# Reading a Receiver Domain's Surface Through a Small Helical Binder

Let's start with the surface the binder covers. It is a broad, greasy patch made of helices and strand edges, rich in leucine, with phenylalanine, tryptophan and several tyrosines around it. Charged side chains sit along parts of the rim, and a few loops offer exposed backbone. The protein is a response regulator receiver from Lunatimonas, and the sequence may be only one domain of it. Receivers are signalling modules, typically switched by phosphorylation of an aspartate.

Target sequence: MRGLEILLVEDNEGDIYLIQEAMEGLSVPVKLAIKKDGQQAMDYLLESVERDPKSLPDLILLDINLPKKNGHEVLQFIKQNDKLRHLPVIMLTTSSSPEDVLTAYQHYASSYVTKSSHEQDLSGVMALLEDFWVNLAKLPSRR

The binder is a 64-residue minibinder with three helices.

Starting binder sequence: PPPRTPLELFRAPGVPREQRGVLLLLMGFIEIARAEGQPRAAERLRRALEEFRRQVEEELRRAQ

Predicted complex (target, then binder):
């Protein structure tokens, strides 16, 4: 099963860490490409389209508050390009201070790892996600 | 107070990392299903997201 390829456009180290940690616990393999400003994101997408459109990400996580080109500008760029506008985008509408988010996440993440979770409910949703991805990854249009 | 959105819960302190991952994948897979023209799959995922969001919200409330 090939991994879910995500482009994360985010310059906030706390949010980057949060997303990386969230992906490590999943049964769906995830491959993150991280770009820390809007221009790098746009360049990455253009290079992917020119070299190999099959290398385009399956999903884009796009923060609004980015250096150089903000998230709205990147979204508009994606939507105006015939070869990119089909790409699914989640807008990350809010970011906290990097220091506050990172500190809080590291504290809670450490506590959570040692305390365990409600596996019964989580396991059912994880199975749904895995089934969806396995079936979607087999579609010829996905690559 | 109104319930938190899935993205607000994803960022909330105290949410276990596996639950954050599930919230993010549900949101992402809804968008992928819509882009692939699979509205029934998108709706099934949306219902699962709302149910899971409620469970995460309830657990956060109990931890207060």
């Amino acid at each position: 099963m090939r991994g879910l390829e995500i482009l994360l456009v985010e310059d906030n180290e706390g949010d980057i860490y949060l997303i990386q940690e969230a992906m490590e616990g999943l049964s769906v393999p995830v491959k993150l490409a991280i770009k820390k400003d809007g221009q790098q994101a746009m360049d990455y997408l253009l290079e992917s389209v020119e070299r190999d459109p099959k290398s385009l990400p399956d999903l884009i996580l796009l923060d609004i508050n980015l250096p150089k080109k903000n998230g709205h500008e990147v979204l508009q760029f994606i939507k105006q390009n015939d070869k990119l506008r089909h790409l699914p985008v989640i807008m990350l509408t809010t970011s906290s201070s990097p220091e506050d988010v990172l500190t809080a996440y590291q504290h809670y993440a450490s506590s959570y790892v040692t305390k365990s979770s409600h596996e019964q409910d989580l396991s059912g949703v994880m199975a749904l996600l895995e089934d969806f991805w396995v079936n979607l990854a087999k579609l010829p249009s996905r690559r | 107070p109104p319930p938190r959105t899935p993205l607000e819960l994803f960022r909330a302190p105290g949410v276990p990392r596996e639950q954050r991952g599930v919230l993010l994948l549900l949101m992402g897979f809804i968008e992928i299903a819509r882009a692939e023209g699979q509205p029934r799959a998108a709706e099934r995922l949306r219902r699962a997201l709302e149910e899971f969001r409620r469970q995460v919200e309830e657990e956060l409330r109990r931890a207060q």

In the starting model, helix 1 of the binder lay near target residues L18, I19 and L92. Helix 2 ran through the middle, with L24, L25, L26 and F29 against the target's hydrophobic residues. Helix 3 covered L128 and F132 and reached toward H118 and D121. Every structure and every verdict on binding here was computed; none was measured at the bench. Each variant was compared with the best design so far, and only a predicted improvement replaced it.

## 1. R46E

R46 sat on binder helix 3 and had no steady partner on the target. The edit swapped its positive charge for a negative one. The R46E variant was built from the best design so far, and toward the target it was predicted to be neither clearly stronger nor weaker. That design stayed in place. E46 found no steady partner either, which probably explains the flat result.

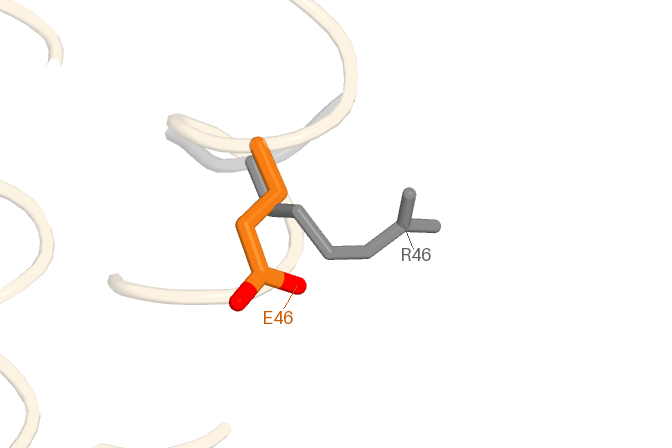
R46E on the binder, with the old side chain in gray and the new one in orange; no target residue, which would be blue, is close enough to be drawn. In every panel, a dashed line is a polar contact in that particular model; the text goes by what most predictions agree on, which may be fewer bonds.

## 2. L7A + G21S

Two edits came together. On helix 1, L7 packed against target L92, and alanine cut that side chain short. On helix 2, G21 only grazed A22, M23 and L26 of the target, and serine added a small polar group. The predicted binding call was weakened, by a large margin, relative to the best design so far, which was kept. The model no longer settled on a trustworthy placement, so there were no new contacts to read. Lost hydrophobic bulk at 7 may have contributed, but the pair was not separated.

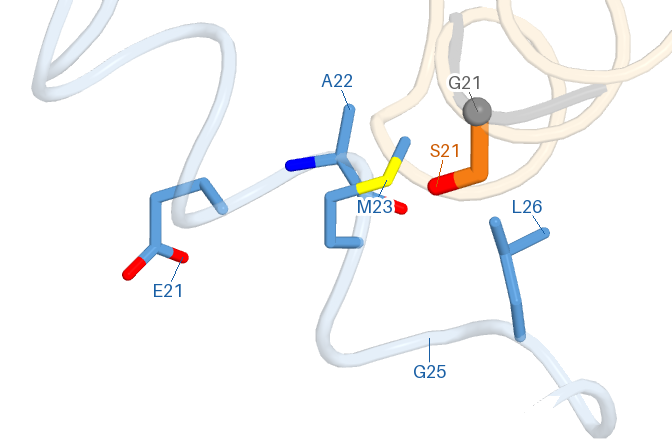
G21S, with the variant laid onto the earlier design's pose, near target residues E21, A22, M23, G25 and L26.

## 3. L7Y + R11M

Both edits fell on helix 1. L7 again started against target L92. R11 packed on target T94 and hydrogen-bonded to its backbone through the side chain. Tyrosine brought a larger, partly polar ring to 7, and methionine removed the charge at 11. It was through L7Y + R11M that the binder was modified, and its predicted affinity for the target fell. The edits were dropped. Y7 held no steady contact, M11 moved onto L18, and the binder's F10 lost its own hold on L18. A likely reason is that methionine could not replace arginine's hydrogen bond, though the tyrosine may share the blame.

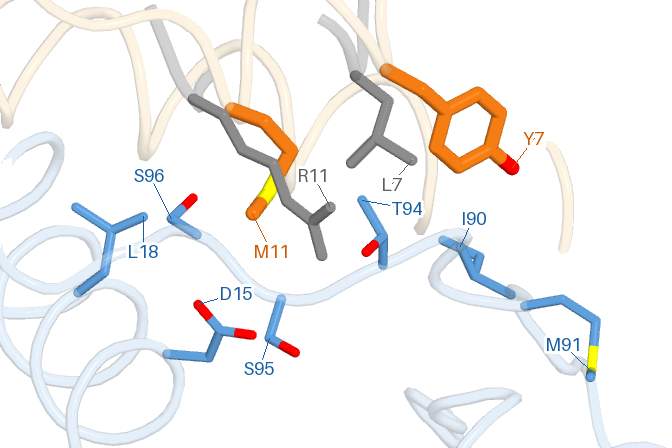
R11M and L7Y, with target residues D15, L18, I90, M91, T94, S95 and S96.

## 4. R20Y

R20, on helix 2, lay across target L18. The edit replaced its long charged chain with an aromatic ring. For R20Y, predicted binding deteriorated versus the best design so far, which remained the parent. Y20 still packed on L18, but the whole pose shifted. The binder's F10 let go of I19 and its L24 let go of L61, while E31 gained P88. The ring's different shape probably disturbed its neighbors, since the direct contact itself survived.

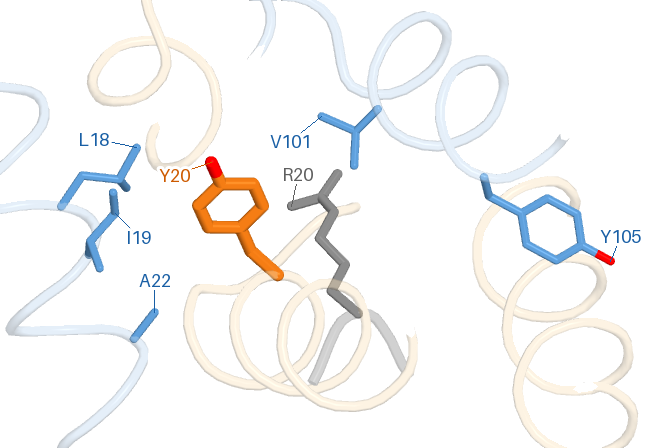
R20Y, with target residues L18, I19, A22, V101 and Y105.

## 5. G14A + R20N

Here G14, in the loop between helices 1 and 2, brushed target Y108, and alanine added a methyl group. R20 was back against L18, this time replaced by the much shorter asparagine. Substitution set G14A + R20N; predicted standing against the best design so far: it underperformed, and badly. Neither edit was kept. No reliable pose came out, so the new contacts are unknown. Asparagine is too short to cover L18 as arginine did, which may have hurt, but G14A was never tested alone.

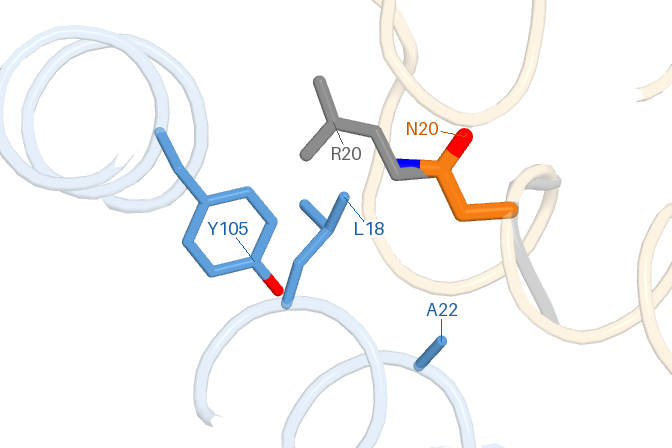
R20N, with the variant laid onto the earlier design's pose, near target residues L18, A22 and Y105.

## 6. M27K

M27 sat midway along helix 2 and made only light contact with target I90. The edit put a positively charged lysine there. With M27K, predicted binding weakened severely, and the best design so far was unchanged. The model lost its confident placement of the binder. The likely reason is charge: lysine is a poor companion for an isoleucine in a greasy setting, even where the original contact was slight.

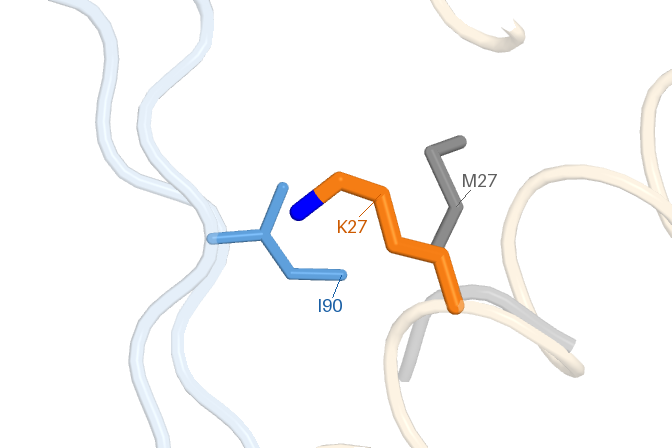
M27K, with the variant laid onto the earlier design's pose, near target residue I90.

## 7. E36Q

E36, at the end of helix 2, packed on target L136, hydrogen-bonded to S141 and formed a salt bridge with R142. Glutamine kept nearly the same size but gave up the charge. The E36Q variant was built from the best design so far, and toward the target it was predicted to be about as strong, no more and no less. It was not carried forward. Q36 kept L136 and lost both polar contacts. Those contacts presumably contributed little net binding in this background.

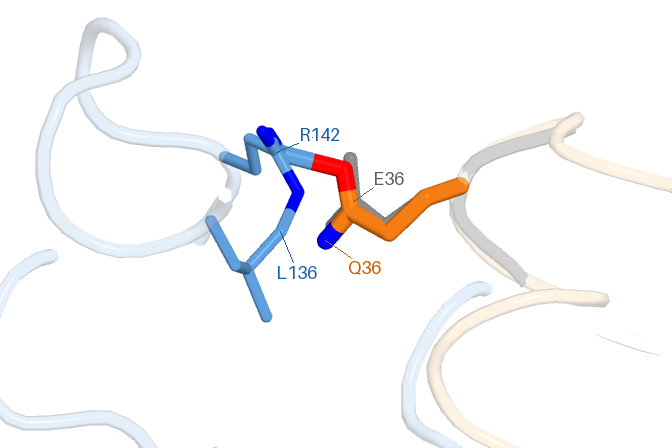
E36Q, with the old binder laid onto the new pose, near target residues L136 and R142.

## 8. L7I

Back to helix 1, where L7 packed on target L92. This edit kept the side chain hydrophobic and changed only where it branches. The predicted binding call was essentially unchanged relative to the best design so far, which held its place. I7 no longer rested on L92 and instead skimmed M91 and T93. Similar size and greasiness probably let isoleucine stand in for leucine.

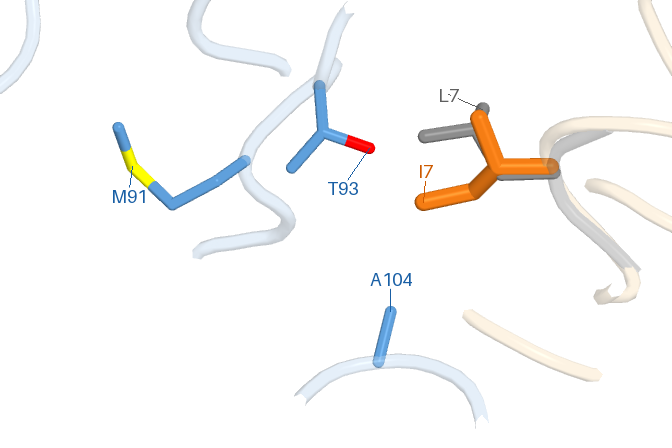
L7I, with the old binder laid onto the new pose, near target residues M91, T93 and A104.

## 9. L24A

L24, on helix 2, packed against M23 and L61 of the target. Alanine removed most of that side chain. It was through L24A alone that the binder was modified, and its predicted affinity for the target fell steeply. The edit was discarded. The model gave no dependable pose, so nothing can be said of A24's contacts. Losing the hydrophobic bulk that filled the space by M23 and L61 is the likely cause.

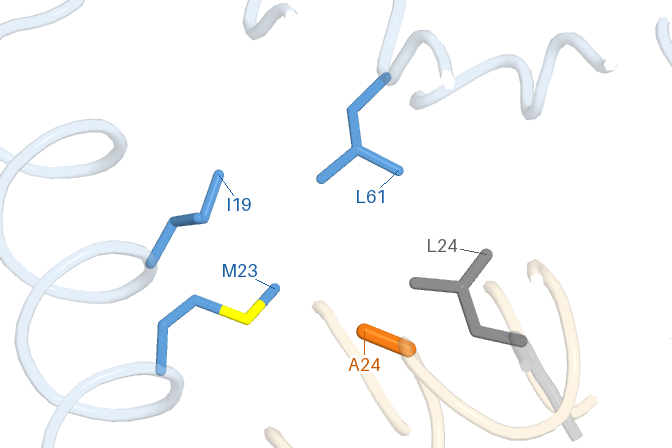
L24A, with target residues I19, M23 and L61.

## 10. E51S

E51, on helix 3, had no steady contact with the target. Serine made the side chain shorter and neutral. For E51S, predicted binding improved over the best design so far, so the edit was carried forward. S51 now made a side-chain hydrogen bond to the backbone of target E119. Serine is small and polar, which probably let it approach that loop closely.

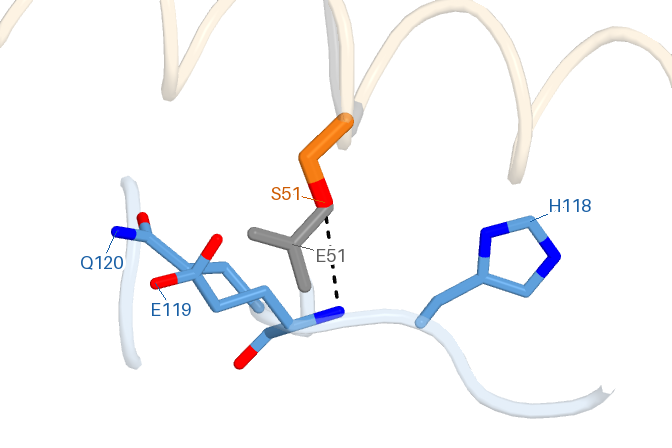
E51S, with the old binder laid onto the new pose, near target residues H118, E119 and Q120.

## 11. E8Q + V22A

The parent now carried S51. On helix 1, E8 lightly touched S96 and V101 of the target, and glutamine removed its charge. On helix 2, V22 packed on L122, V125, M126 and L129, and alanine trimmed it. Substitution set E8Q + V22A; predicted standing against the best design so far: it outperformed it. Both edits were carried forward. Q8 had no steady contact, and A22 only skimmed its old partners plus L26. Elsewhere, the binder's F52 and Q55 packed on D121, with Q55 also hydrogen-bonding to its backbone. Trimming V22 may have let helix 3 settle closer, but the two edits cannot be told apart.

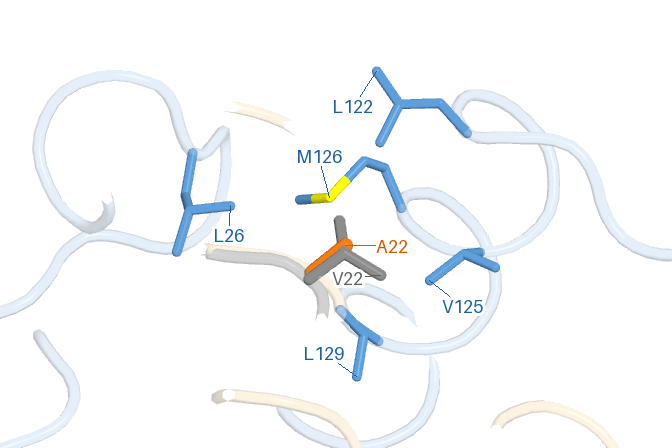
V22A, with target residues L26, L122, V125, M126 and L129.

## 12. F29I + R54K

F29, on helix 2, packed on L4, L129, F132 and W133 of the target. R54, on helix 3, hydrogen-bonded to the backbone of S111. The edits put isoleucine at 29 and lysine at 54, so one ring was lost and one positive charge kept. With F29I + R54K, predicted binding weakened drastically, and the parent was retained. The pose was no longer reliable. Loss of the aromatic ring among F132 and W133 is the more plausible culprit, though neither edit was tried alone.

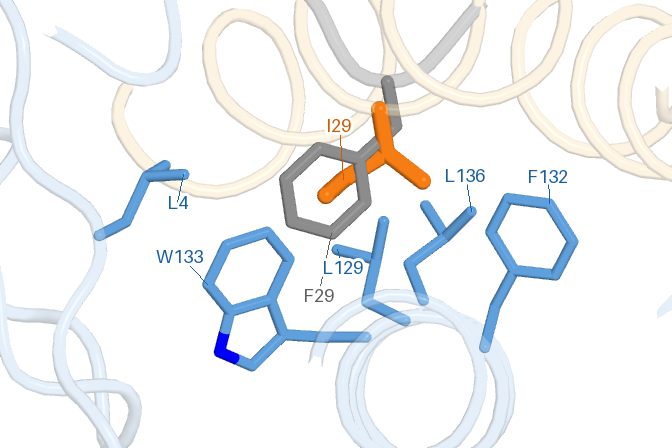
F29I, with target residues L4, L129, F132, W133 and L136.

## 13. R46E

The same edit as the first variant now met a different parent, one carrying Q8, A22 and S51. In this background R46, on helix 3, hydrogen-bonded to target S110. The R46E variant was built from the best design so far, and toward the target it was predicted to be the stronger binder. It became the new parent. E46 lost that hydrogen bond and only grazed Y112 and T114. Contacts appeared elsewhere: the binder's P2 on L102, Q8 on V101 and R34 on Y112. Those gains may account for the improvement, since the direct contacts at 46 do not.

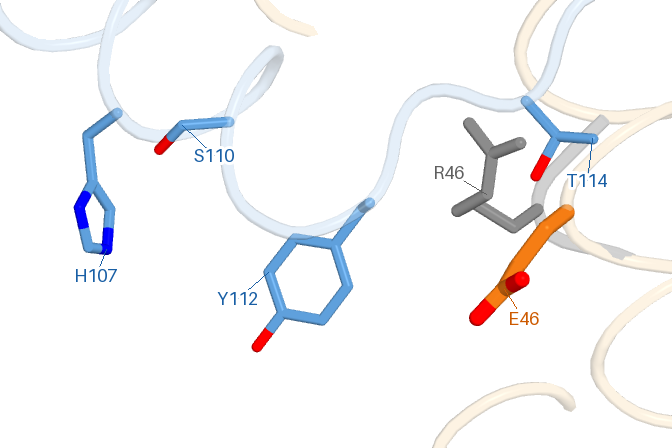
R46E, with target residues H107, S110, Y112 and T114.

## 14. P2F + F10R

P2, in the loop before helix 1, packed on target L102, and phenylalanine enlarged it. F10, on helix 1, packed on L18, I19 and A22, and arginine replaced its ring with a charged chain. The predicted binding call was weakened, again by a large margin, relative to the best design so far, which was kept. No confident placement emerged. A charge set against L18 and I19 is a likely problem, but this variant alone could not say which edit mattered.

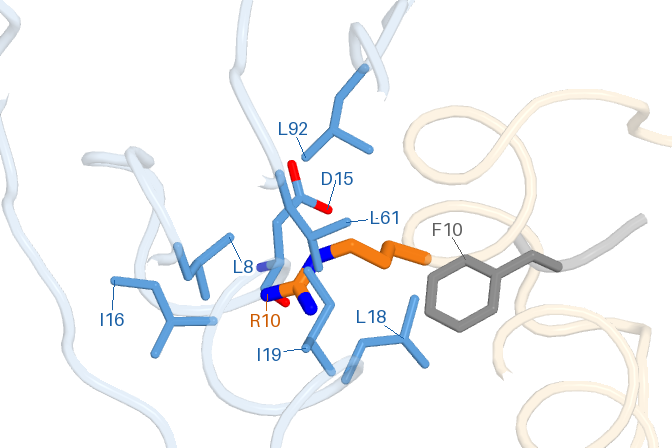
F10R, with the variant laid onto the earlier design's pose, near target residues L8, D15, I16, L18, I19, L61 and L92.

## 15. T5S

T5, in the same leading loop, packed on A104, Y105 and Y108 of the target. Serine kept the hydroxyl and removed a methyl group. It was through T5S that the binder was modified, and its predicted affinity for the target fell. The edit was rejected. S5 merely skimmed A104 and Y108. The binder's P2 moved from L102 to Y105, R34 lost Y112 and R44 lost L128. The missing methyl group probably cost useful packing against the tyrosines.

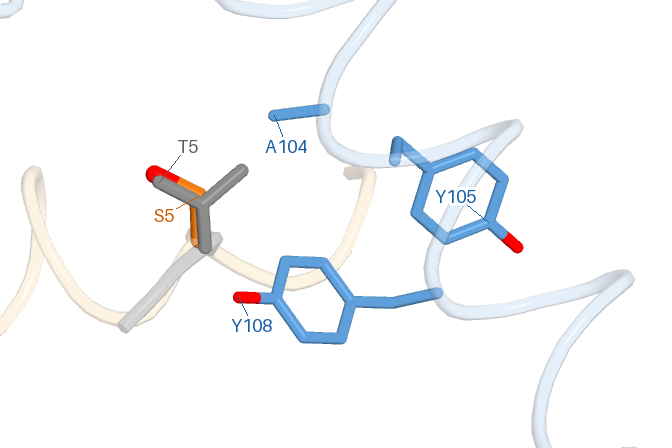
T5S, with target residues A104, Y105 and Y108.

## 16. P2F

Now P2F stood alone, with P2 again starting on target L102. For P2F, predicted binding held roughly steady versus the best design so far, and the proline stayed. F2 also packed on L102. Around it, contacts were traded: the binder's T5 swapped Y108 for V101, M27 and I30 gained Y108, Q8 lost V101, and R11 lost a hydrogen bond to the backbone of T93. The gains and losses probably offset each other. This result also shifts suspicion for the earlier pair toward F10R.

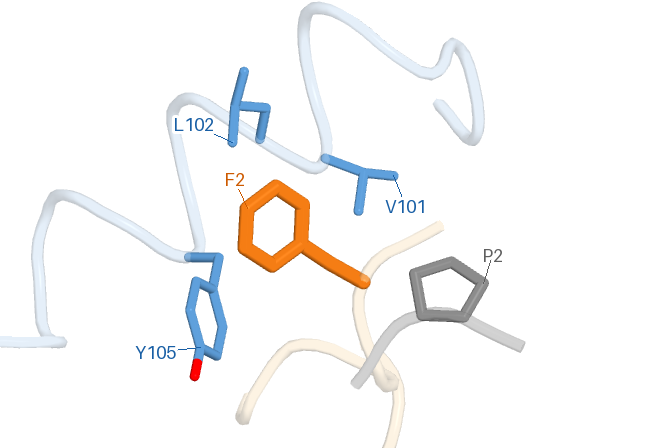
P2F, with target residues V101, L102 and Y105.

## 17. S51E

This edit put the original glutamate back at 51. S51 packed on target Q120 and hydrogen-bonded to the backbone of H118 and Q120. Substitution set S51E; predicted standing against the best design so far: it underperformed it. Serine stayed. E51 still packed on Q120 but lost both hydrogen bonds. The binder's R17 gained a salt bridge with E24, while P2, T5 and R34 lost contacts with L102, Y108 and Y112. The lost hydrogen bonds are the likeliest reason, in keeping with the gain when serine first arrived.

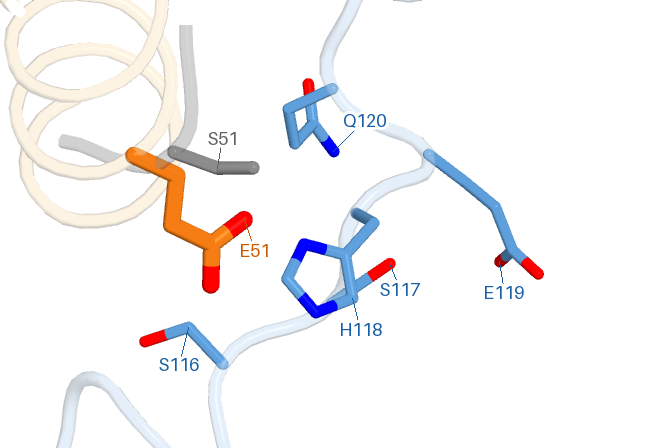
S51E, with target residues S116, S117, H118, E119 and Q120.

## 18. E36Q

Another edit returned in a new background. E36, at the end of helix 2, packed on target L136 and held a salt bridge with R142. With E36Q, predicted binding improved, and glutamine was carried forward. Q36 only brushed L136, L139 and R142. The binder's T5, R34 and E50 also lost contacts, with Y108, Y112 and V113. The listed contacts do not explain this gain; if anything, they point the other way.

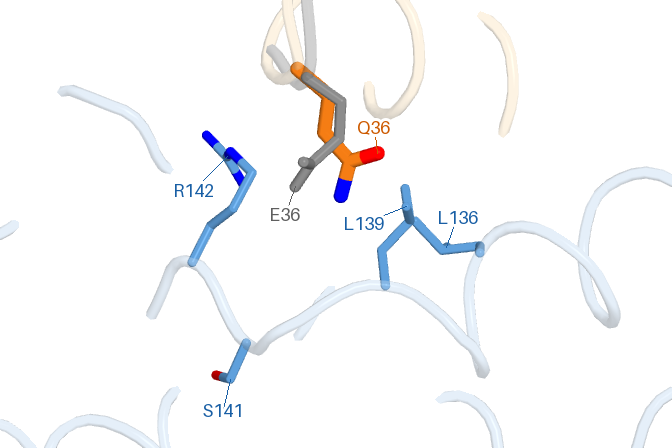
E36Q, with target residues L136, L139, S141 and R142.

## 19. M27V

M27, on helix 2, was again just touching target I90. Valine is smaller but still hydrophobic. The M27V variant was built from the best design so far, and toward the target it was predicted to be neither meaningfully stronger nor weaker. Methionine stayed. V27 packed more firmly on I90, while the binder's I32 gained L59 and A48 gained Q120. Against that, L7 lost L92 and A35 lost P88, a trade that probably left little net change.

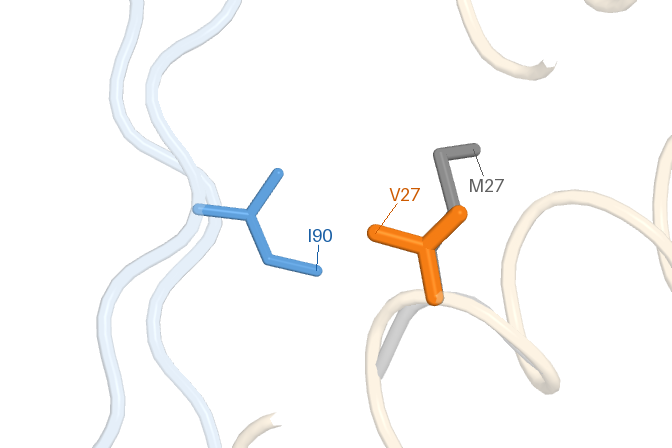
M27V, with target residue I90.

## The design that came through

The overall best was the second E36Q variant, which carried E8Q, V22A, E36Q, R46E and E51S together. It was predicted to bind far more strongly than the starting design, and its modelled interface was confident.

Final binder sequence: PPPRTPLQLFRAPGVPREQRGALLLLMGFIEIARAQGQPRAAERLERALESFRRQVEEELRRAQ

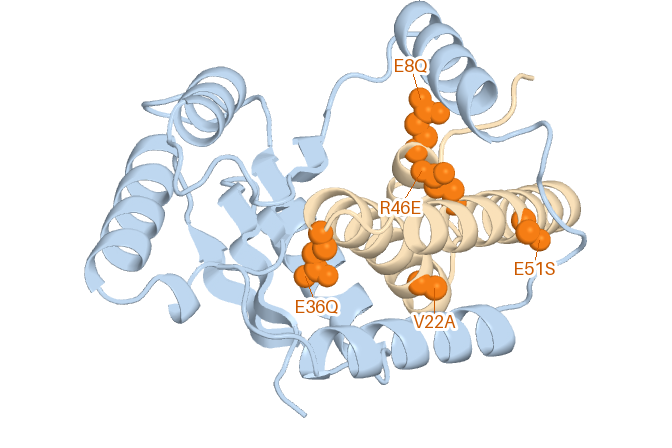
The whole final complex, with the target in pale blue, the binder in pale orange and the side chains that differ from the start as orange spheres.

## What this target wants from a binder

The predictions favor a greasy center. On binder helix 2, L24 should stay large and hydrophobic against M23 and L61, and position 27 should stay uncharged and hydrophobic near I90: valine was tolerated, lysine was not. F29 probably needs its ring among L129, F132 and W133, and F10 probably needs to stay hydrophobic against L18 and I19, though both were changed only alongside another edit. Position 7 accepted isoleucine in place of leucine, while alanine and tyrosine appeared only in pairs that did worse.

Around that center, the predictions favor fit and polarity. R20 is best left alone over L18: tyrosine weakened binding, and asparagine was in a pair that failed badly. T5 is favored over serine beside the tyrosines, while position 2 accepted either proline or phenylalanine on L102. Serine at 51 has the clearest support of any change, gaining when introduced and losing when reversed, probably through hydrogen bonds to the backbone around H118 to Q120.

Background matters too. R46E and E36Q each did nothing clear at first and helped later, so a neutral edit may be worth revisiting once its surroundings change. E8Q and V22A helped as a pair, and their separate shares remain unknown. What to avoid, on these predictions, is charge pushed into the greasy center, hydrophobic side chains cut short there, and the assumption that a salt bridge at the rim must pay for itself.